Client: My target is a DUF4286 domain-containing protein from Nocardiaceae: MDGMSLYIVQTNAVEGRDDEFNEWYDSTHVPDVLSIDGFESAQRFKRSTALDQPDVPTPPYEYSVLYEVSGDPVAAIDRLRAAVVGGRIELTDAMVPGSGSLLLTSLGSKVLASNRGD

My starting design is a 68-residue minibinder: GKSMAEKMLDYLSKKKGLTPEQYEKYKKEAEAMKKNYKSENLLKILLVDFMEYLGIPAEEAIEVLEKQ

Computed backbone of the complex, before any changes:
């Protein structure tokens, strides 16, 4: 069984345009990315401030998406980039230029908590 | 003045030392982006992403594209 890779993309919304950015991401972008061979799932997250400290710089990105990718993840990402360059994936100008990304290789199956009592 | 795509290509040529084949490839990709994305803001997003793919930090890429 081929292990999944995890492709993480981090971005920011233009100030004051978070609703537009999130609507596009949820309704348009995630479905478009999942239509590309190799992208199997997506889960979106917003950065929590719960652990922020006054004297520690905050991370630069407010929003993250975690894609599980099957097969060769580089090939899947190349297909996505080609679709973007080719205009087959719509983008929003409610997104700030600049992103973070990280590609991770699986070290094993997802491990779930067992029954914690009862 | 120079377009954002031209600024990108000039900068990459100086920074990375492009072969003629690399230059032409990157030029073709930039032209495809310009053809398919008419908004200056969308084009900037794509060009910054492309420069990041080539190892240029986002802040540096933005500065290059926005310089007069």
């Amino acid at each position: 069984m081929d292990g999944m890779s995890l492709y993480i993309v981090q971005t920011n919304a233009v100030e004051g345009r978070d609703d537009e950015f999130n609507e596009w991401y949820d309704s348009t972008h995630v479905p478009d990315v999942l239509s590309i061979d190799g992208f199997e799932s997506a889960q979106r997250f917003k950065r929590s401030t719960a652990l922020d400290q006054p004297d520690v710089p905050t991370p630069p990105y407010e929003y993250s998406v975690l894609y599980e990718v099957s097969g060769d993840p580089v090939a899947a990402i190349d297909r996505l980039r080609a679709a973007v360059v080719g205009g087959r994936i719509e983008l929003t100008d409610a997104m700030v230029p600049g992103s973070g990304s990280l590609l991770l290789t699986s070290l094993g199956s997802k491990v779930l908590a067992s029954n914690r009592g009862d | 003045g120079k377009s954002m795509a031209e600024k990108m290509l000039d900068y990459l040529s100086k920074k990375k030392g492009l072969t003629p084949e690399q230059y032409e490839k990157y030029k073709k990709e930039a032209e495809a982006m310009k053809k398919n994305y008419k908004s200056e803001n969308l084009l900037k997003i794509l060009l910054v992403d492309f420069m990041e793919y080539l190892g240029i930090p986002a802040e540096e890429a933005i500065e290059v594209l926005e310089k007069q």

How does it sit?

Consultant: All structures and outcomes here are computed, not measured. The binder's Met33 and Asn36, in helix 2, and Tyr37, in the following loop, meet the target's Val84 to Leu91 stretch, where a helix ends. Along binder helix 3, Leu42 and Leu46 flank target Leu91, Asp49 and Tyr53 meet target Arg81, and Glu52 reaches target Ser99. The binder's Lys44, Ile45 and Val48, with Ile62 from helix 4, surround target Pro97.

Client: Call the best design so far the reference, and take residues as the binder's unless marked as target. Determine whether the candidate with p.Glu29His and p.Glu52Leu retains, exceeds, or falls short of its binding.

Consultant: It is predicted to fall far short, with no reliable placement. Glu29, in helix 2, only grazes target Val85, while Glu52 hydrogen-bonds to the target's Ser99 backbone. Leucine's side chain cannot do that, which may contribute.

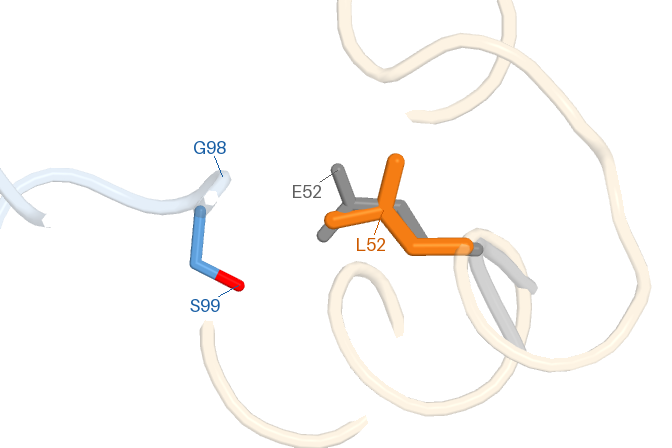
Close-up of p.Glu52Leu, overlaid on the earlier pose, with the old side chain gray, the new one orange, and target Gly98 and Ser99 blue. In every panel, a dashed line is a polar contact in that particular model; the text counts only contacts that most of the models share.

Client: How does binding shift, if at all, with p.Glu52Gln?

Consultant: It shifts upward in the prediction, making this the reference. Glutamine keeps the bond to target Ser99, and Glu29 settles against target Val85. A neutral amide may be easier to bury beside backbone than a charge.

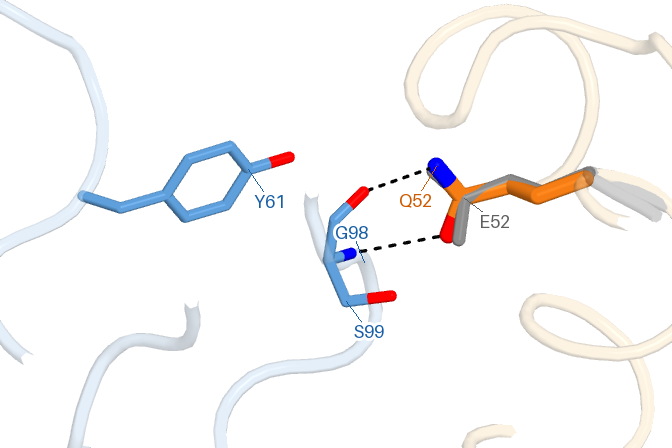
Replacement p.Glu52Gln beside target Tyr61, Gly98 and Ser99.

Client: Suppose p.Tyr37Val and p.Gln52Glu are introduced. What happens to binding?

Consultant: It is expected to weaken. Tyr37 hydrogen-bonds to the backbone of target Val84 and Ile89 and rests against target Val84, Gly87 and Leu91. The shorter valine makes no lasting contact. Glu52 keeps its bond but undoes the previous gain, so both may contribute.

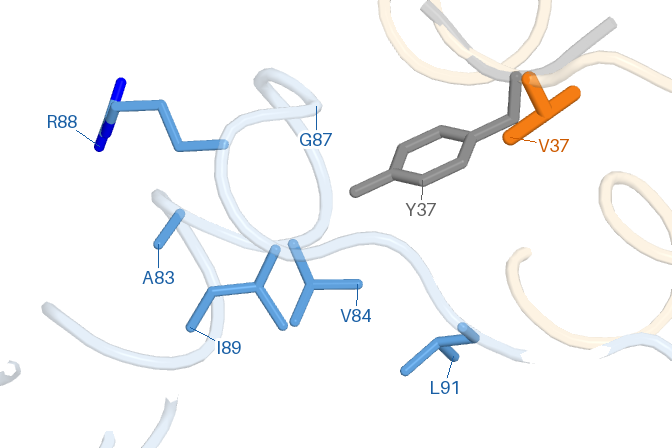
Replacement p.Tyr37Val beside target Val84, Gly87, Ile89 and Leu91.

Client: Would p.Tyr37Glu with p.Phe50Val and p.Ala58Gly be considered affinity-maturing?

Consultant: No, predicted affinity erodes. Glu37 holds none of tyrosine's contacts, and Leu46 leaves target Val84. Phe50 and Ala58, in helices 3 and 4, only skim the target, so the missing tyrosine seems the likeliest cause.

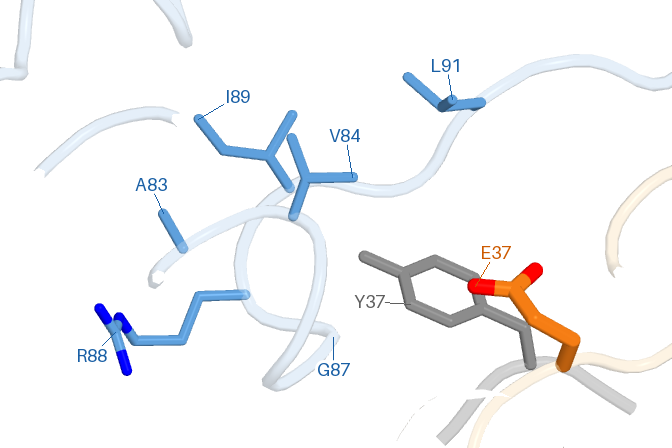
Replacement p.Tyr37Glu beside target Val84, Gly87, Ile89 and Leu91.

Client: Would p.Met33Phe with p.Asp49Ser be a step backward?

Consultant: Yes, modelled binding worsens. Phenylalanine covers target Val85 as methionine does, but serine gives up the salt bridge to target Arg81. Tyr37 also loses packing against target Val84 and Leu91. A new bond from Asn41 to the target's Asp93 backbone apparently cannot compensate.

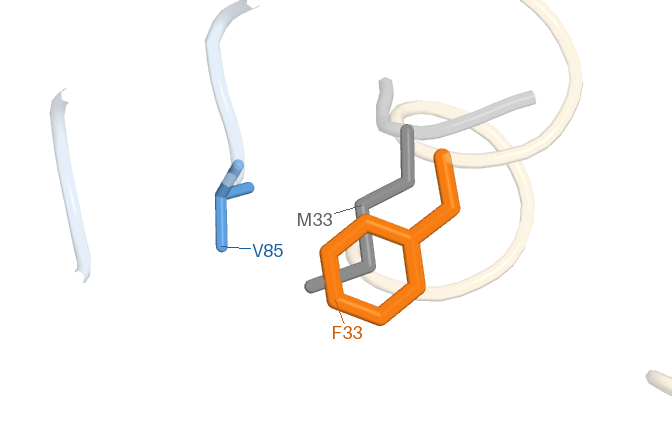
Replacement p.Met33Phe beside target Val85.

Client: Determine whether p.Tyr37Leu with p.Val48Ala and p.Ala58Ile retains, exceeds, or falls short of the reference's binding.

Consultant: It falls far short in the prediction, without a dependable pose. Leucine lacks tyrosine's hydroxyl, alanine offers target Pro97 less surface, and isoleucine adds bulk near target Gly98. Any of these could matter.

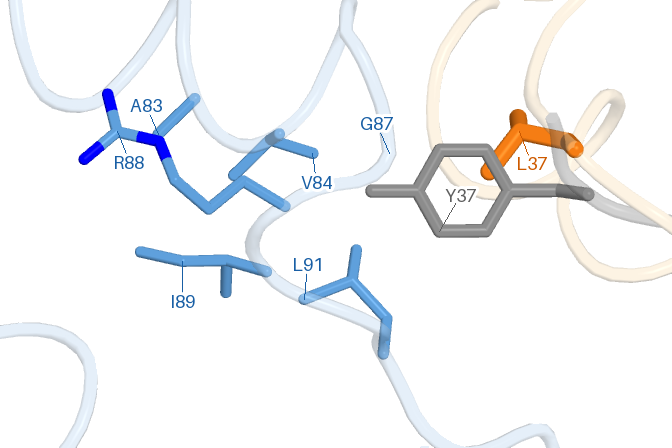
Replacement p.Tyr37Leu with target Val84, Gly87, Ile89 and Leu91.

Client: Can you tell me how binding shifts with p.Ile45Arg and p.Ile62Val?

Consultant: Computed binding shifts sharply downward. Both isoleucines lie against target Pro97. Arg45 keeps only target Met95, Val62 loses steady contact, and Lys44 leaves the proline too. That ring seems to need close nonpolar cover.

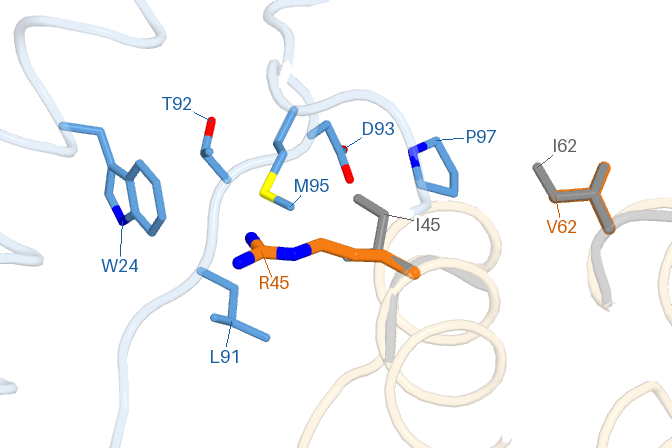
Replacements p.Ile45Arg and p.Ile62Val near target Met95 and Pro97.

Client: Suppose p.Asp49Ile and p.Tyr53Phe go in. What happens?

Consultant: Binding is predicted to weaken greatly. Ile49 forfeits the salt bridge to target Arg81 and merely brushes target Met95. Phe53 still leans on that arginine but lacks the reference's hydrogen bond from Tyr53 to target Asp78. Losing polar links without gaining packing may explain it.

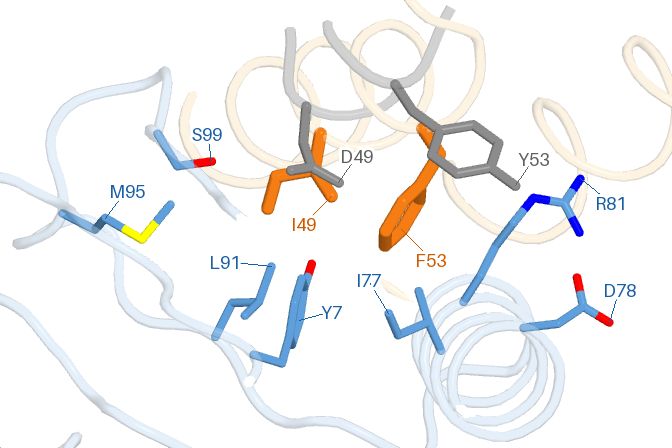
Replacements p.Asp49Ile and p.Tyr53Phe near target Asp78, Arg81 and Met95.

Client: Would p.Leu42Ile with p.Phe50Tyr count as affinity-maturing?

Consultant: Yes, predicted affinity matures, and both join Gln52 in the reference. Ile42 touches target Leu91, Thr92 and Asp93 just as leucine does, while Tyr50 loses phenylalanine's faint touch on target Arg81. These contacts don't explain the gain.

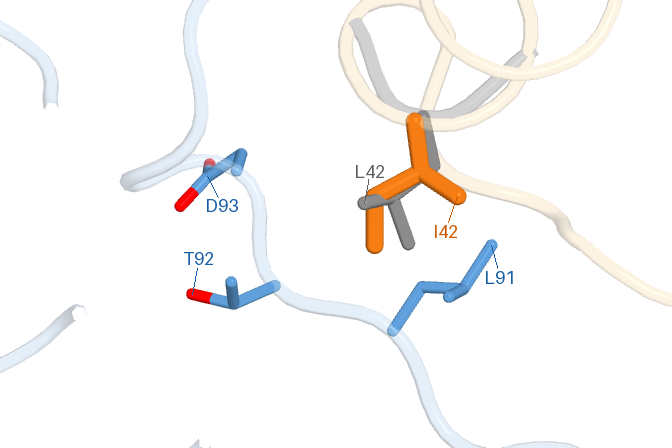
Replacement p.Leu42Ile beside target Leu91, Thr92 and Asp93.

Client: Would p.Glu29Arg, p.Ile42Leu and p.Leu46Glu together be a step backward?

Consultant: Yes, predicted binding worsens greatly, and no convincing pose emerges. Glu46 would put a charge where leucine meets nonpolar target Val84 and Leu91, a plausible penalty. However, Arg29 also changes the side chain against target Val85, and Leu42 reverses part of the last accepted pair.

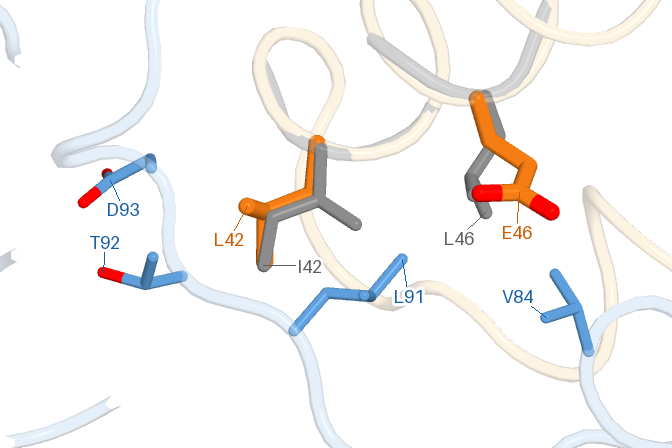
Replacements p.Ile42Leu and p.Leu46Glu, overlaid on the earlier pose, near target Val84, Leu91, Thr92 and Asp93.

Client: Does the candidate with p.Asn36Ile and p.Tyr37Met retain, exceed, or fall short of the reference's binding?

Consultant: It is predicted to fall short. Ile36 touches target Val85 and Gly87 but loses asparagine's bonds to the backbone of target Val85 and Gly86. Met37 finds no stable contact, and Leu46 loses its packing. New polar links, including Lys38 to target Glu90, seem a poor substitute.

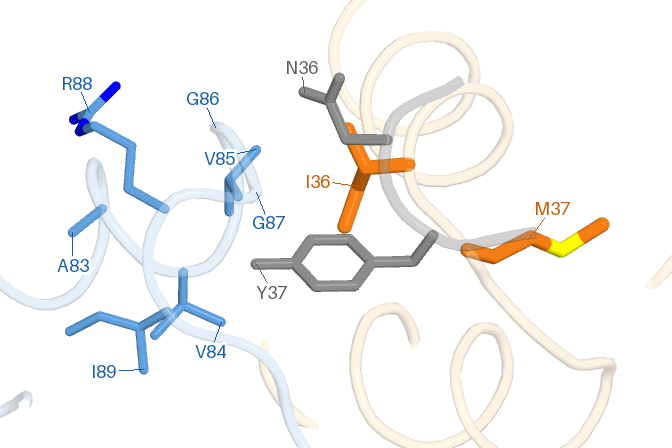
Replacements p.Asn36Ile and p.Tyr37Met along target Ala83 to Ile89.

Client: How does binding shift, if at all, with p.Glu29Val and p.Ala58Ser?

Consultant: Predicted binding doesn't appreciably shift, so the reference stays. Val29 preserves the contact with target Val85, and Ser58 only grazes target Tyr61 and Gly98. Met33 and Leu46 lose some packing, and Asn36 trades its bond to target Gly86 for packing, with no evident net cost.

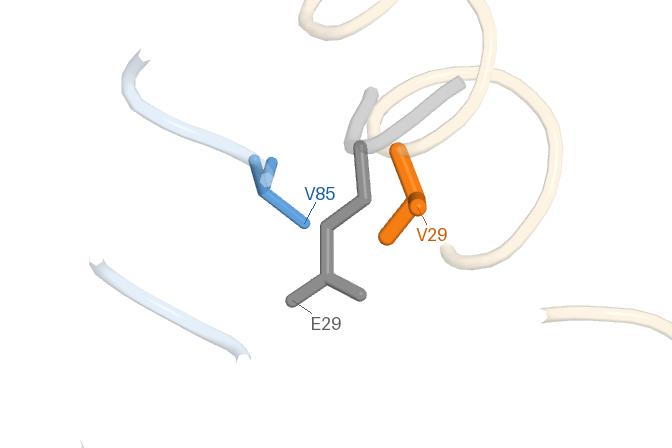
Replacement p.Glu29Val beside target Val85.

Client: Suppose p.Asn41Ala, p.Leu46Ala and p.Asp49Trp are introduced. What happens?

Consultant: Binding is expected to improve, and this candidate becomes the reference. In the outgoing reference, Asp49 no longer bridges to target Arg81 and only skims target Ser99. Trp49 spreads over target Leu80, Arg81 and Val84. Ala46 retreats from target Val84 and Leu91, perhaps making room for the ring, while position 41 stays marginal. Tyr50 also gains target Val85, and Tyr53 target Ile77. Broader packing plausibly helps, but no replacement can be credited alone.

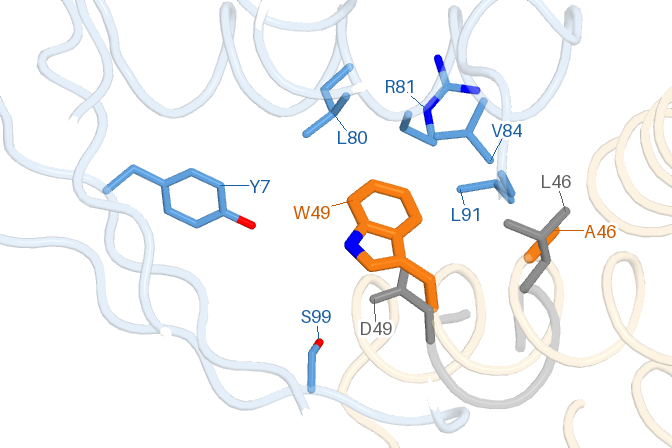
Replacements p.Asp49Trp and p.Leu46Ala near target Leu80, Arg81, Val84 and Leu91.

Client: Would p.Glu29Met with p.Ala46Phe and p.Ile62Arg be affinity-maturing?

Consultant: No, computed affinity erodes severely, leaving the pose uncertain. Glu29 now forms a salt bridge with target Arg81, which methionine cannot. Phe46 might also crowd Trp49, and Arg62 brings charge to the patch covering target Pro97.

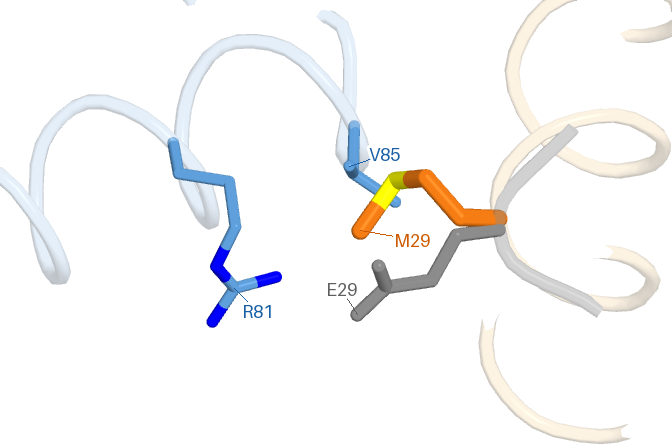
Replacement p.Glu29Met, overlaid on the earlier pose, near target Arg81 and Val85.

Client: Would p.Ile42Val with p.Tyr53Gln be a step backward?

Consultant: No, the prediction is more like standing still, and the reference holds. Val42 keeps isoleucine's contacts. Gln53 gives up target Ile77, Asp78 and Arg81 and just brushes target Tyr7, suggesting that Tyr53 is dispensable here.

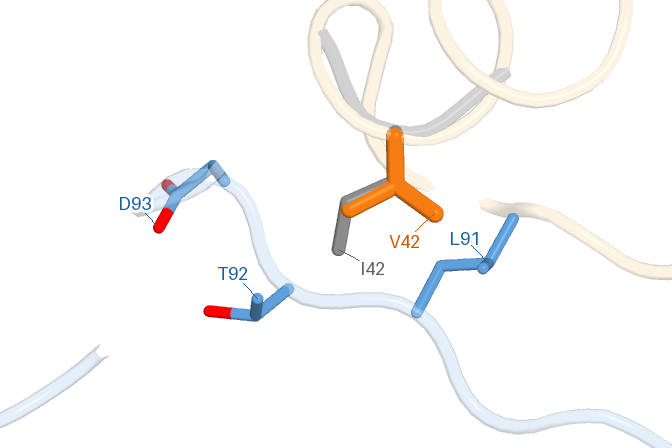
Replacement p.Ile42Val beside target Leu91, Thr92 and Asp93.

Client: Determine whether p.Tyr53Phe alone retains, exceeds, or falls short of the reference's binding.

Consultant: It retains predicted binding without displacing the reference. Phe53 loses the bond to target Asp78 but adds target Leu80, while Trp49 moves onto target His29, Leu91 and Met95. This hints that Ile49 drives the earlier paired loss, though the background differs.

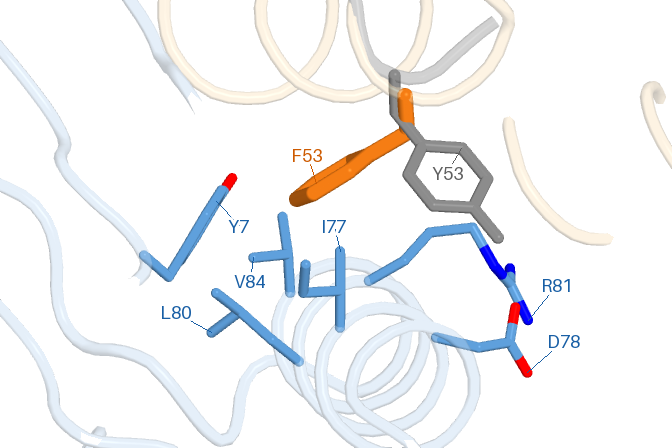
Replacement p.Tyr53Phe beside target Ile77, Asp78, Leu80 and Arg81.

Client: How does binding shift with p.Tyr37Trp and p.Tyr50Asn?

Consultant: Modelled binding shifts downward. Trp37 keeps tyrosine's packing and its bond to target Val84, but not the one to target Ile89. Asn50 exchanges packing against target Arg81 and Val85 for a hydrogen bond to that arginine. Either loss could be responsible.

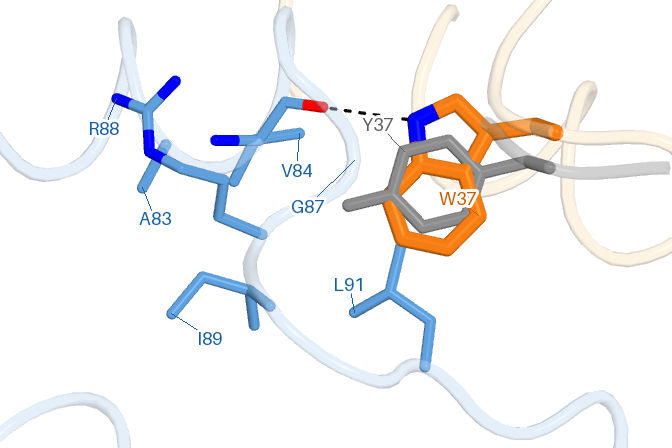
Replacement p.Tyr37Trp beside target Val84, Gly87, Ile89 and Leu91.

Client: Suppose p.Glu29Leu and p.Ala58Gln are introduced. What happens?

Consultant: Binding is predicted to weaken sharply, with no trustworthy pose. Leucine cannot form the salt bridge to target Arg81, and glutamine may crowd target Gly98 and Ser99. The tolerated Val29 and Ser58 pair fits this reading: its reference lacks that bridge, and serine is small.

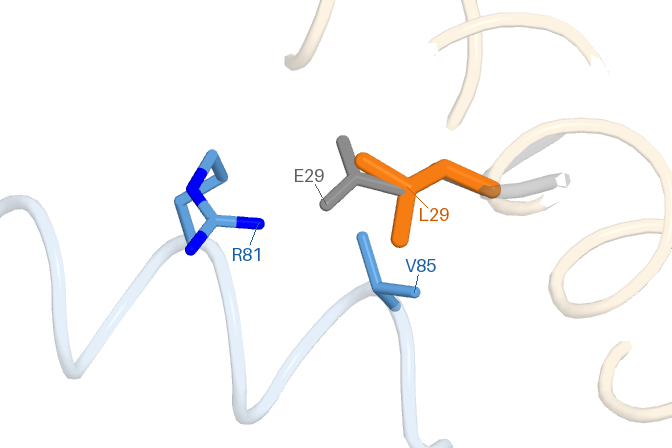
Replacement p.Glu29Leu, overlaid on the earlier pose, near target Arg81 and Val85.

Client: Which design is best overall?

Consultant: The one carrying p.Asn41Ala, p.Leu42Ile, p.Leu46Ala, p.Asp49Trp, p.Phe50Tyr and p.Glu52Gln. Its predicted binding is far better than the starting design's, and its interface is modelled with confidence: GKSMAEKMLDYLSKKKGLTPEQYEKYKKEAEAMKKNYKSEAILKIALVWYMQYLGIPAEEAIEVLEKQ

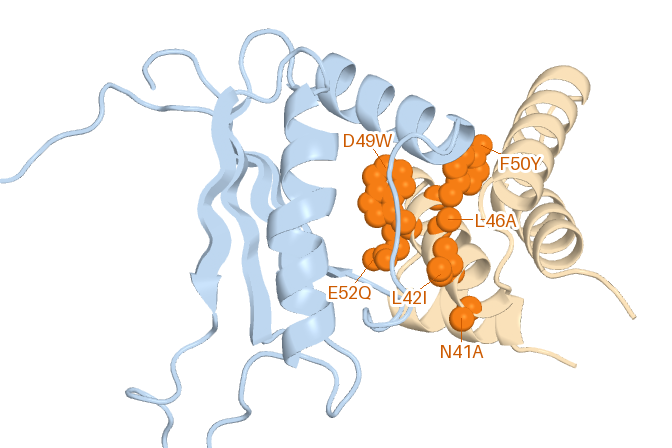
The whole final complex, with the target pale blue, the binder pale orange, and side chains that differ from the start as orange spheres.

Client: What does this target want from a binder?

Consultant: The predictions favor Asn36 and Tyr37 bonding to the backbone where the target's helix ends, and neutral Gln52 at target Ser99. They favor nonpolar Ile45, Val48 and Ile62 around target Pro97, and isoleucine or valine at 42. Around target Arg81, they favor Trp49 paired with a small Ala46, alongside aromatic Tyr50 and acidic Glu29. Position 53 is more forgiving.

They disfavor replacing Tyr37, putting charge at 45, 46 or 62, and adding bulk at 58. Those warnings all come from combined replacements, so each position's share remains an inference.